# Nanobody edits against an XRE family regulator from Olsenella uli

The target was an XRE family transcriptional regulator from Olsenella uli, possibly a single domain of it.

Target sequence: MGERYKEASDRSADAVAAGPRSTQGERAVHENNLRYLRDKVGLSQVQVAAQLGVSSKTYSSWETGRTELGAERIRALCDLLGCTPNDVLGYRGHTSFAPVTTIEETIVDLYGRLAPNVRMAVLEIMRDSAKKRRPR

Starting nanobody, numbered sequentially rather than by an antibody scheme: QVQLVESGGGLVRTGGSLRLSCAASGSISSRYLAKWYRQAPGLQREWIATILPKGKTFYASSVEGRFTGSRENEETVYLYLNNLEPEDTAVYYCEVFDYSTGRDYWGQGTQVTVSS

Predicted starting complex, target first:
Amino acid sequence: MGERYKEASDRSADAVAAGPRSTQGERAVHENNLRYLRDKVGLSQVQVAAQLGVSSKTYSSWETGRTELGAERIRALCDLLGCTPNDVLGYRGHTSFAPVTTIEETIVDLYGRLAPNVRMAVLEIMRDSAKKRRPR
Amino acid sequence: QVQLVESGGGLVRTGGSLRLSCAASGSISSRYLAKWYRQAPGLQREWIATILPKGKTFYASSVEGRFTGSRENEETVYLYLNNLEPEDTAVYYCEVFDYSTGRDYWGQGTQVTVSS
């Protein structure tokens, strides 16, 4: 599972350089996708901090995983970055329906954009085609 | 597959305005962001604007209040270019990042030329 929360951040073979020498004993277990998401949006840490009304030092501590994000902070970041808490946390679940789920999301999105009469036509085609397929 | 198509570029005099558009030829999820970039000959590509899924926008300082990005629907993103100057001459590109799939899509670009 890519959700093995601790494995990648805590177990580096050469992680002595990432040890707690000059830090306050922070745990690296609060990993998140904030840097990736922020880079995709195109904002600096200073800009995100300003939008949230916090210092850039505070925001940086969230982004590096030094400080744990609370639910209110996650909601604010999601509103700002246009993402979901799952995106921020990197949470997809262990048994996700990833390939089927992605296709299903696309189908639902496309279907919702169709005019009502077109929706009916699409459903009829799908129904007829599904009847012709042999089950496996 | 999704292709993005930019349009609205052209030749305009200094102080003029243009509206660029970026439209998808296929389906993108409702959860995407759009970005505008430009690239002048021999220079690095410059980020100029980001438009979030709910319409909030951010701009590079180089386009301070002259450019405005917007979304009118799920399929089309605009960039309004006002008070154009010769240094705004470039190929303008849109990029769409789909949060649901993690995929990036790029357009081929549209040329903007600002003459004295």
């Amino acid at each position: 599972m890519g959700e093995r929360y601790k494995e990648a951040s805590d177990r580096s073979a050469d992680a002595v350089a990432a040890g707690p020498r000059s830090t306050q004993g922070e745990r690296a277990v609060h990993e998140n996708n904030l840097r990736y998401l922020r880079d995709k949006v195109g904002l600096s840490q200073v800009q995100v901090a300003a939008q949230l009304g916090v210092s850039s030092k505070t925001y940086s501590s969230w982004e590096t995983g030094r400080t744990e994000l609370g639910a209110e902070r996650i909601r604010a970041l999601c509103d700002l970055l246009g993402c979901t808490p799952n995106d921020v946390l990197g949470y997809r679940g262990h048994t996700s329906f990833a390939p089927v789920t992605t296709i299903e999301e696309t189908i639902v999105d496309l279907y919702g954009r169709l005019a009502p009469n077109v929706r009916m036509a699409v459903l009829e085609i799908m129904r007829d085609s599904a009847k012709k397929r042999r089950p496996r | 597959q999704v292709q993005l198509v930019e349009s609205g570029g052209g030749l305009v005099r200094t102080g003029g305005s243009l509206r660029l558009s970026c439209a998808a030829s296929g389906s993108i999820s409702s959860r995407y962001l759009a970005k505008w970039y430009r690239q002048a000959p021999g220079l690095q590509r410059e980020w100029i604007a980001t438009i979030l899924p709910k319409g909030k926008t951010f701009y590079a300082s180089s386009v301070e209040g002259r450019f405005t990005g917007s979304r009118e629907n799920e399929e089309t993103v605009y960039l309004y270019l006002n008070n154009l100057e010769p240094e705004d001459t470039a190929v303008y590109y849109c990029e769409v990042f789909d949060y649901s799939t993690g995929r990036d899509y790029w357009g081929q670009g549209t040329q903007v030329t600002v003459s004295s």

All structures and effects on binding described here came from a computer model's assessment of the interface, and none was measured.

## The CDR loops and the target surface from Tyr36 to Asp87

The first mutant, Ser29Gly/Leu52Phe, was predicted to be severely damaging. Binder Ser29 in CDR1 had no lasting contact, whereas Leu52 in CDR2 had rested against target Val41 and Leu81. The mutant could not be placed on the target with confidence. A rigid ring may have fitted poorly in place of leucine, but glycine could also have loosened CDR1.

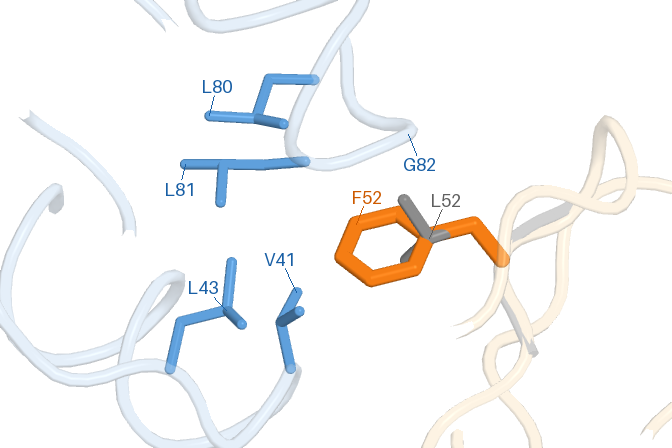
Leu52Phe is overlaid on the earlier pose near target Val41, Leu81 and Gly82, with the old side chain gray, the new one orange and target residues blue. These views use one predicted model apiece and draw its polar contacts as dashes; the description keeps to bonds found in a majority of the models.

Phe97Trp/Ser100Asp, both in CDR3, came out ahead in the prediction and became the working design. Binder Phe97 had lain against target Tyr36 and Lys40; in a shifted pose, the larger tryptophan also reached Leu37. Binder position 100 went from grazing target Arg92 to touching Pro99, and binder Tyr99 gained a hydrogen bond to the backbone of target Gly82. Wider coverage of the helix was a plausible benefit, though neither edit could be credited alone.

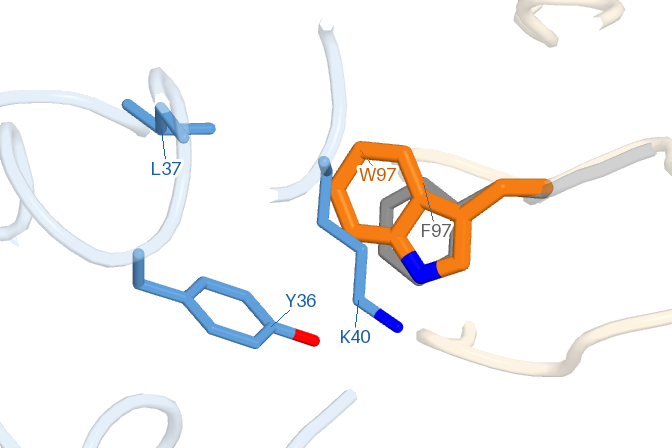
Phe97Trp is shown beside target Tyr36, Leu37 and Lys40, with the old binder overlaid on the new pose.

With Ile28Leu/Arg31Lys in CDR1, predicted affinity was lower. Binder Arg31 had formed a salt bridge with target Asp87, but the lysine only brushed Thr84 as the binder moved. Leu28 also lost the isoleucine's faint contact with target Val100, Thr101 and Thr102. Lysine keeps the charge but lacks arginine's reach and broad hydrogen-bonding tip, which may explain the missing bridge.

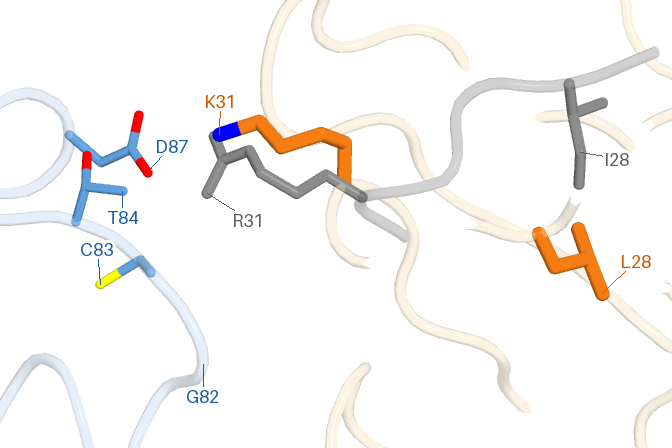
Arg31Lys and Ile28Leu are shown with target Thr84 and Asp87.

Gly102Arg was predicted to be tolerated, with no clear gain, and was not kept. This CDR3 position went from skimming target Tyr36 to lying against it. There appeared to be room for a long side chain, but little reward for filling it.

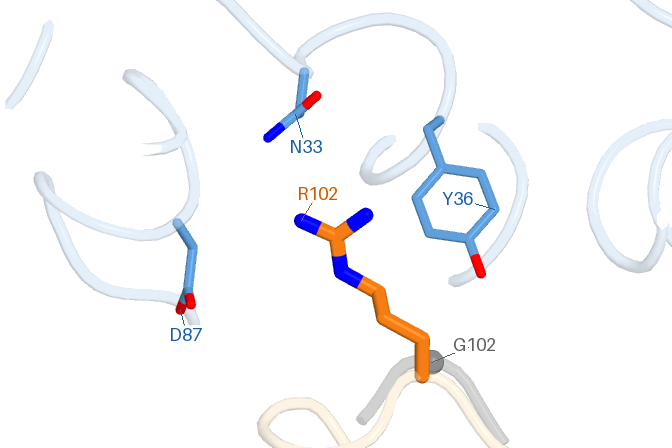
Gly102Arg is shown near target Asn33, Tyr36 and Asp87, with the old binder overlaid on the new pose.

Tyr99Pro/Asp104Ser was predicted to destabilize the complex greatly. In CDR3, Tyr99 had covered target Leu37, Gly82 and Cys83 and hydrogen bonded to the backbone of Leu81 and Gly82, while binder Asp104 had paired with target Lys40. No reliable pose emerged for the mutant. Proline lacks the ring and hydroxyl of tyrosine and restricts the loop, and serine cannot form a salt bridge, so either edit could have been responsible.

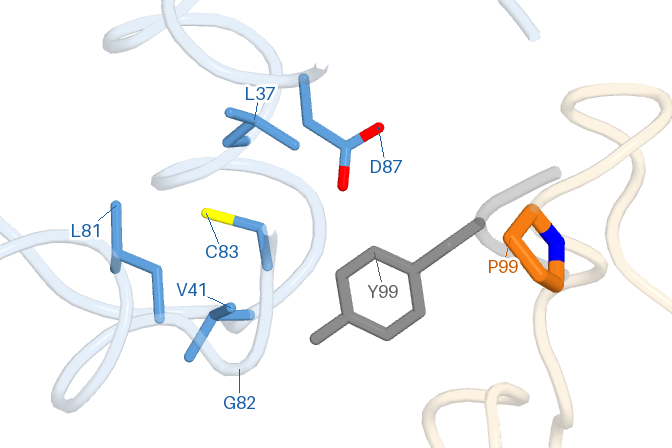
Tyr99Pro is overlaid on the earlier pose beside target Leu37, Leu81, Gly82 and Cys83.

Ile28Thr/Gly102Tyr came out about level in the prediction, leaving the working design unchanged. Binder Tyr102 reached target Gly19, Pro20 and Tyr36 and hydrogen bonded to Asp87, while Thr28 made no lasting contact. However, the pose moved: binder Leu52 left target Leu81, and binder Trp97 and Tyr99 both left target Leu37. Gains at the edge may have been offset by losses at the center.

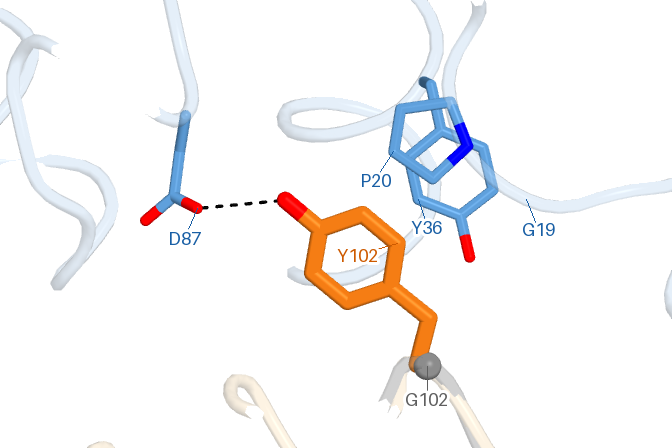
Gly102Tyr is shown with target Gly19, Pro20, Tyr36 and Asp87, the old binder overlaid on the new pose.

## CDR2 and the Leu80 region, with edits in the neighboring loops

Lys54Tyr/Phe58His, both in CDR2, was superior by the score and was carried forward. Binder position 54 had no stable contact before or after. Phe58 had touched target Val41, Leu43 and Leu80; histidine gave up Val41, kept both leucines and added a hydrogen bond to the Leu80 backbone. In the adjusted pose, binder Leu52 reached target Gly82 and binder Lys56 met target Leu80. A ring that can both pack and hydrogen bond seemed suited to this spot, although Tyr54 may have helped indirectly.

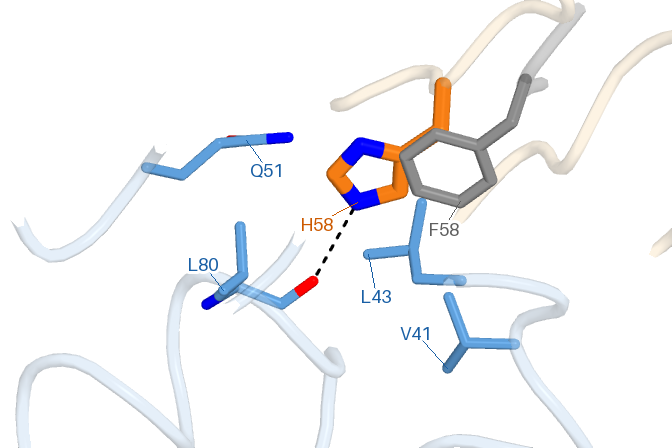
Phe58His is shown among target Val41, Leu43, Gln51 and Leu80.

Leu52Gln/Tyr54Phe fell far behind in the prediction. Binder Leu52 had sat on target Val41, Leu81 and Gly82, Tyr54 had held no contact, and the mutant had no dependable pose. Placing a polar amide on a nonpolar patch was the likelier cause, though the two edits were not separated.

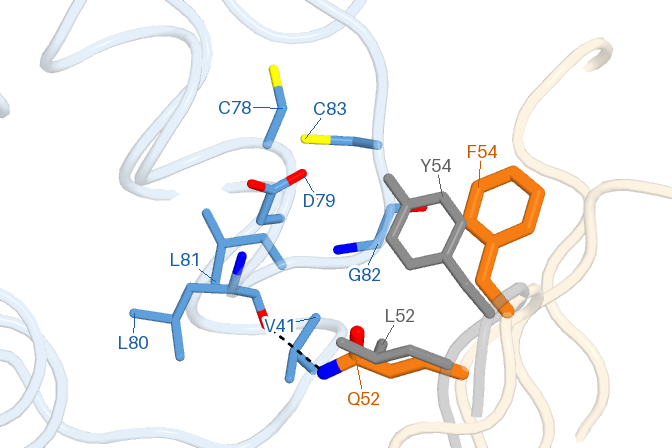
Leu52Gln and Tyr54Phe are shown with target Val41, Leu80, Leu81 and Gly82.

Arg103Tyr left predicted affinity essentially unchanged and was set aside. The pose shifted, but neither side chain at this CDR3 position stayed in contact with the target, consistent with a site outside the binding surface.

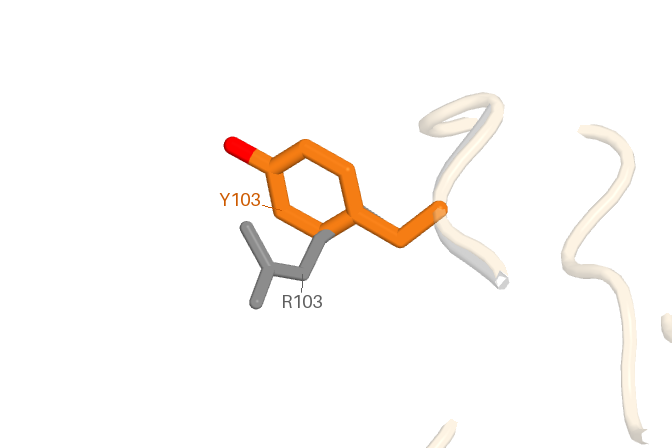
Arg103Tyr is shown with the old binder overlaid on the new pose and no target residue close enough to draw.

For Lys35Leu/Lys56Met, predicted affinity was much lower. Binder Lys35, at the end of CDR1, had hydrogen bonded to the backbone of target Lys40, and binder Lys56 had leaned on target Leu80. The mutant's placement was uncertain. Methionine could plausibly preserve nonpolar packing, but a leucine side chain cannot donate a hydrogen bond, which made position 35 the stronger suspect.

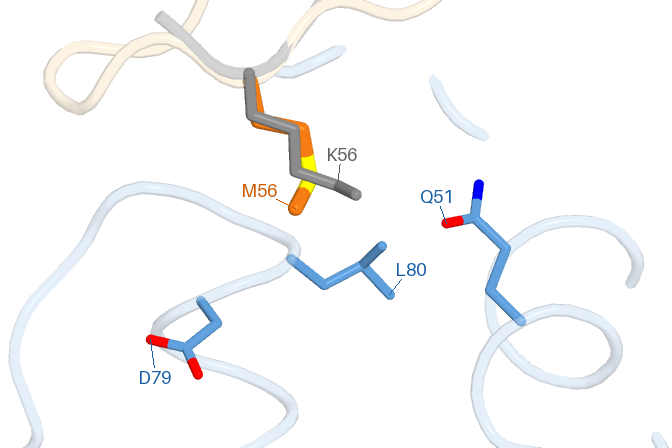
Lys56Met is overlaid on the earlier pose near target Gln51, Asp79 and Leu80.

Pro53Ile/Arg103Glu was markedly inferior by the score. Binder Pro53 in CDR2 had fitted against target Gly82, which isoleucine only grazed, and position 103 remained out of contact. Proline may have held CDR2 in a useful shape. The small change in contacts did not account for so large a drop, and an effect of the charge reversal could not be excluded.

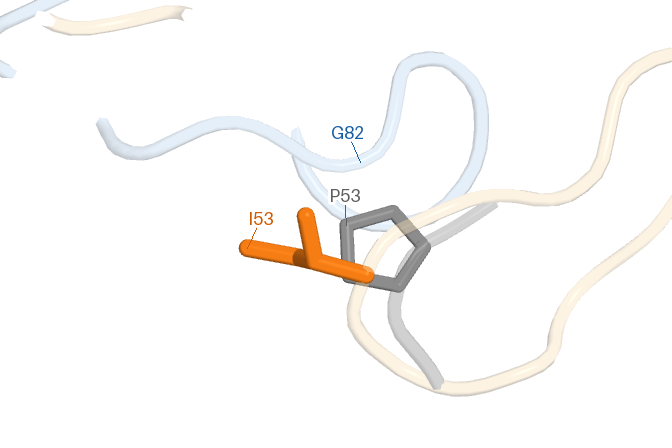
Pro53Ile is shown beside target Gly82.

## The target stretch from Leu80 to Asp87

Arg31Tyr was predicted to be highly damaging. The binder's tyrosine still hydrogen bonded to target Asp87, but the salt bridge was gone. This single edit suggested that a neutral partner was not enough for the aspartate. Together with the earlier lysine mutant, it pointed to a need for both the charge and the shape of arginine.

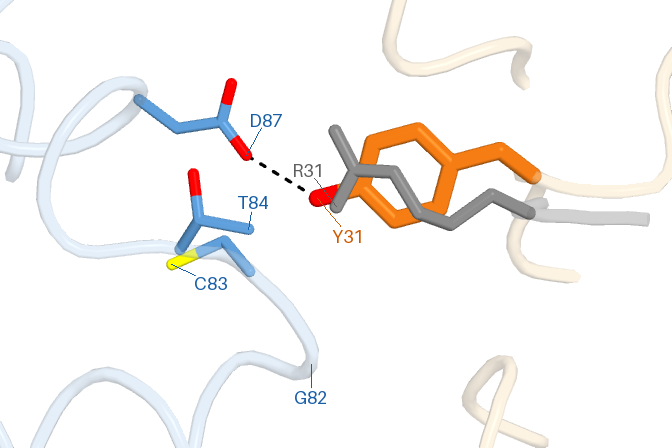
Arg31Tyr is shown near target Gly82, Cys83, Thr84 and Asp87.

Tyr99Leu/Gly102Arg came out behind in the prediction. Binder Leu99 lost the tyrosine's backbone hydrogen bonds and only skimmed target Leu37, Gly82, Cys83 and Asp87. Binder Arg102 touched target Tyr36 but sat near the like charge of Arg92. As the pose moved, binder Leu33 left target Lys40, while binder Ile28 and Tyr32 met target Thr102 and binder Ser30 met target Glu105. Gly102Arg alone had been neutral in an earlier working design, so losing the tyrosine was the more probable cause.

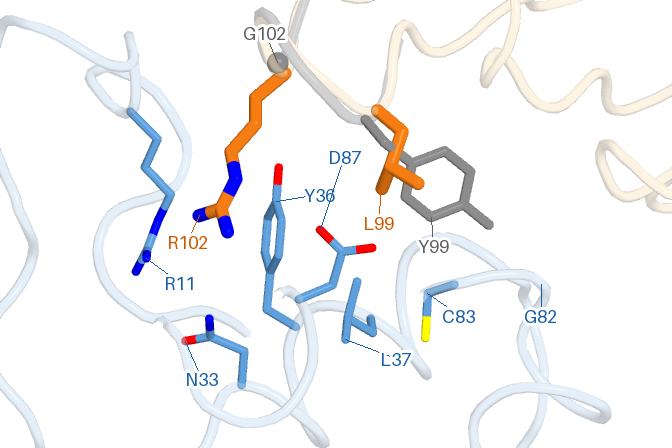
Tyr99Leu and Gly102Arg are shown with target Tyr36, Leu37, Gly82, Cys83 and Asp87, the old binder overlaid on the new pose.

Ile28Asp/His58Phe was predicted to destabilize the complex. Binder position 28 lost a faint contact with target Arg119. The restored Phe58 regained target Val41 but could not hydrogen bond to the Leu80 backbone, and binder Leu52 slipped off target Gly82. This supported a role for histidine's polar ring, without ruling out a cost from Asp28.

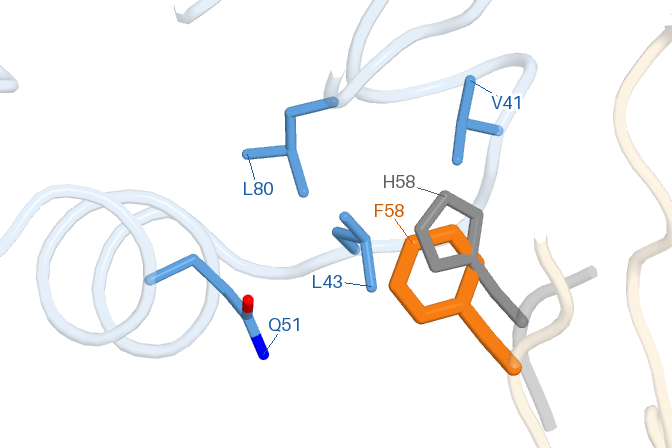
His58Phe is shown among target Val41, Leu43, Gln51 and Leu80.

## Around target Leu37, Lys40 and Val41, and the CDR1 edge

Leu52Phe, this time alone, gave much lower predicted affinity. The ring still touched target Val41 and Leu81 but no longer Gly82. In the displaced pose, binder Thr50 lost both its packing against target Val41 and its hydrogen bond to that backbone, and binder Leu33 left target Lys40. The bulkier residue seemed to pry its neighbors away, which could also explain the first mutant.

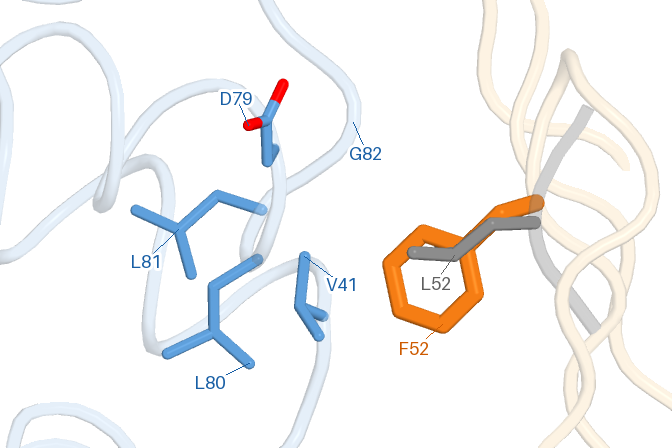
Leu52Phe is shown beside target Val41, Leu80, Leu81 and Gly82.

Lys35Ser was far inferior by the score. The binder's lysine had hydrogen bonded to the backbone of target Lys40, and without it no trustworthy pose was found. Serine is polar but was probably too short to span the gap. Along with the leucine mutant, this suggested a need for a long hydrogen-bond donor, perhaps also a positive charge, near the end of the target helix.

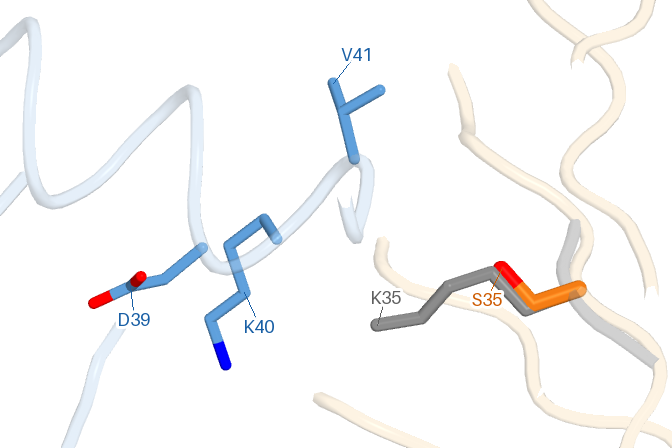
Lys35Ser is overlaid on the earlier pose near target Asp39, Lys40 and Val41.

Tyr32Trp was predicted to be advantageous and joined the working design. Neither aromatic residue at this CDR1 position had a persistent target contact. The pose shifted, and binder Leu33 lost its contact with target Lys40. The contacts did not explain the gain; an effect on loop shape was possible.

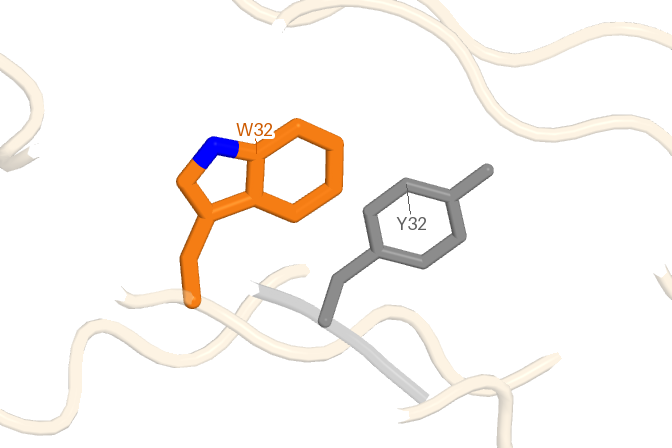
Tyr32Trp is shown with no target residue close enough to draw.

With Tyr99Gln, the binder came out behind in the prediction. Glutamine kept a hydrogen bond to the backbone of target Gly82 but lost the one to Leu81, along with the packing on Leu37, Gly82 and Cys83. In the new pose, binder Trp97 also left target Leu37, while framework Trp47 met target Leu43. Like leucine before it, glutamine appeared to supply only part of what tyrosine offered.

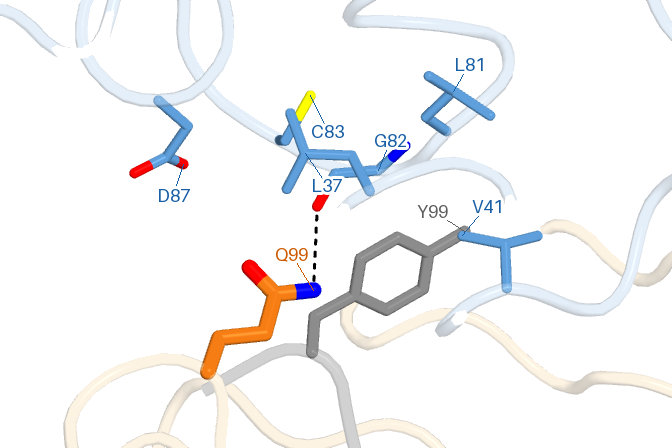
Tyr99Gln is shown among target Leu37, Leu81, Gly82 and Cys83.

## The whole interface and what the target wants

The best design carried Tyr32Trp/Lys54Tyr/Phe58His/Phe97Trp/Ser100Asp. It came out far ahead of the starting nanobody in the prediction, with a moderately confident interface.

Final sequence: QVQLVESGGGLVRTGGSLRLSCAASGSISSRWLAKWYRQAPGLQREWIATILPYGKTHYASSVEGRFTGSRENEETVYLYLNNLEPEDTAVYYCEVWDYDTGRDYWGQGTQVTVSS

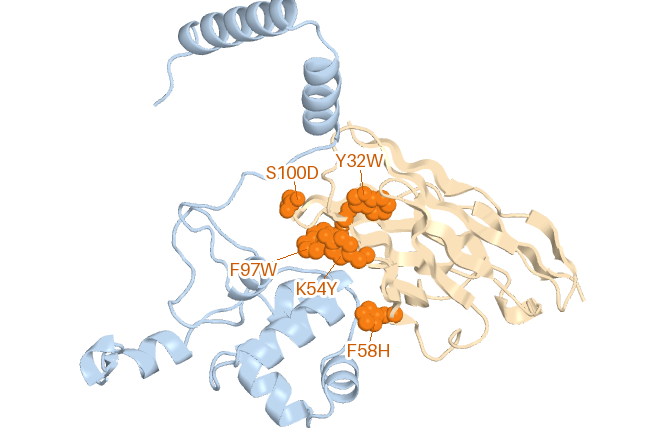
The final complex is shown with the target pale blue, the binder pale orange and the side chains that differ from the start as orange spheres.

The predictions favored close packing on the target's nonpolar patch around Leu37, Val41, Leu43, Leu80 and Leu81, combined with hydrogen bonds to the nearby backbone. On the binder, that meant a medium-sized aliphatic leucine at 52 and a tyrosine at 99, able both to pack and to bond to the backbone of target Leu81 and Gly82. Binder Trp97 covered target Tyr36, Leu37 and Lys40, while binder His58 finally hydrogen bonded to both target Gln51 and the Leu80 backbone. Each of those two arrived with another edit, so their individual value was less certain.

Among polar contacts, the predictions most clearly favored binder Arg31 opposite target Asp87, and the long binder Lys35 reaching the backbone of target Lys40. Binder Asp104 paired with that lysine's side chain, and binder Thr50 and Leu33 held target Val41, though none of these three was changed alone.

The predictions argued against a bulkier ring at binder position 52, a neutral residue at 31, a short one at 35, and replacements for Tyr99 that only pack or only hydrogen bond. A polar residue at 52 and the loss of Pro53 also looked risky, on evidence from paired edits. Added contacts at binder position 102 brought no clear predicted benefit, whereas Trp32 was favored without any steady contact of its own.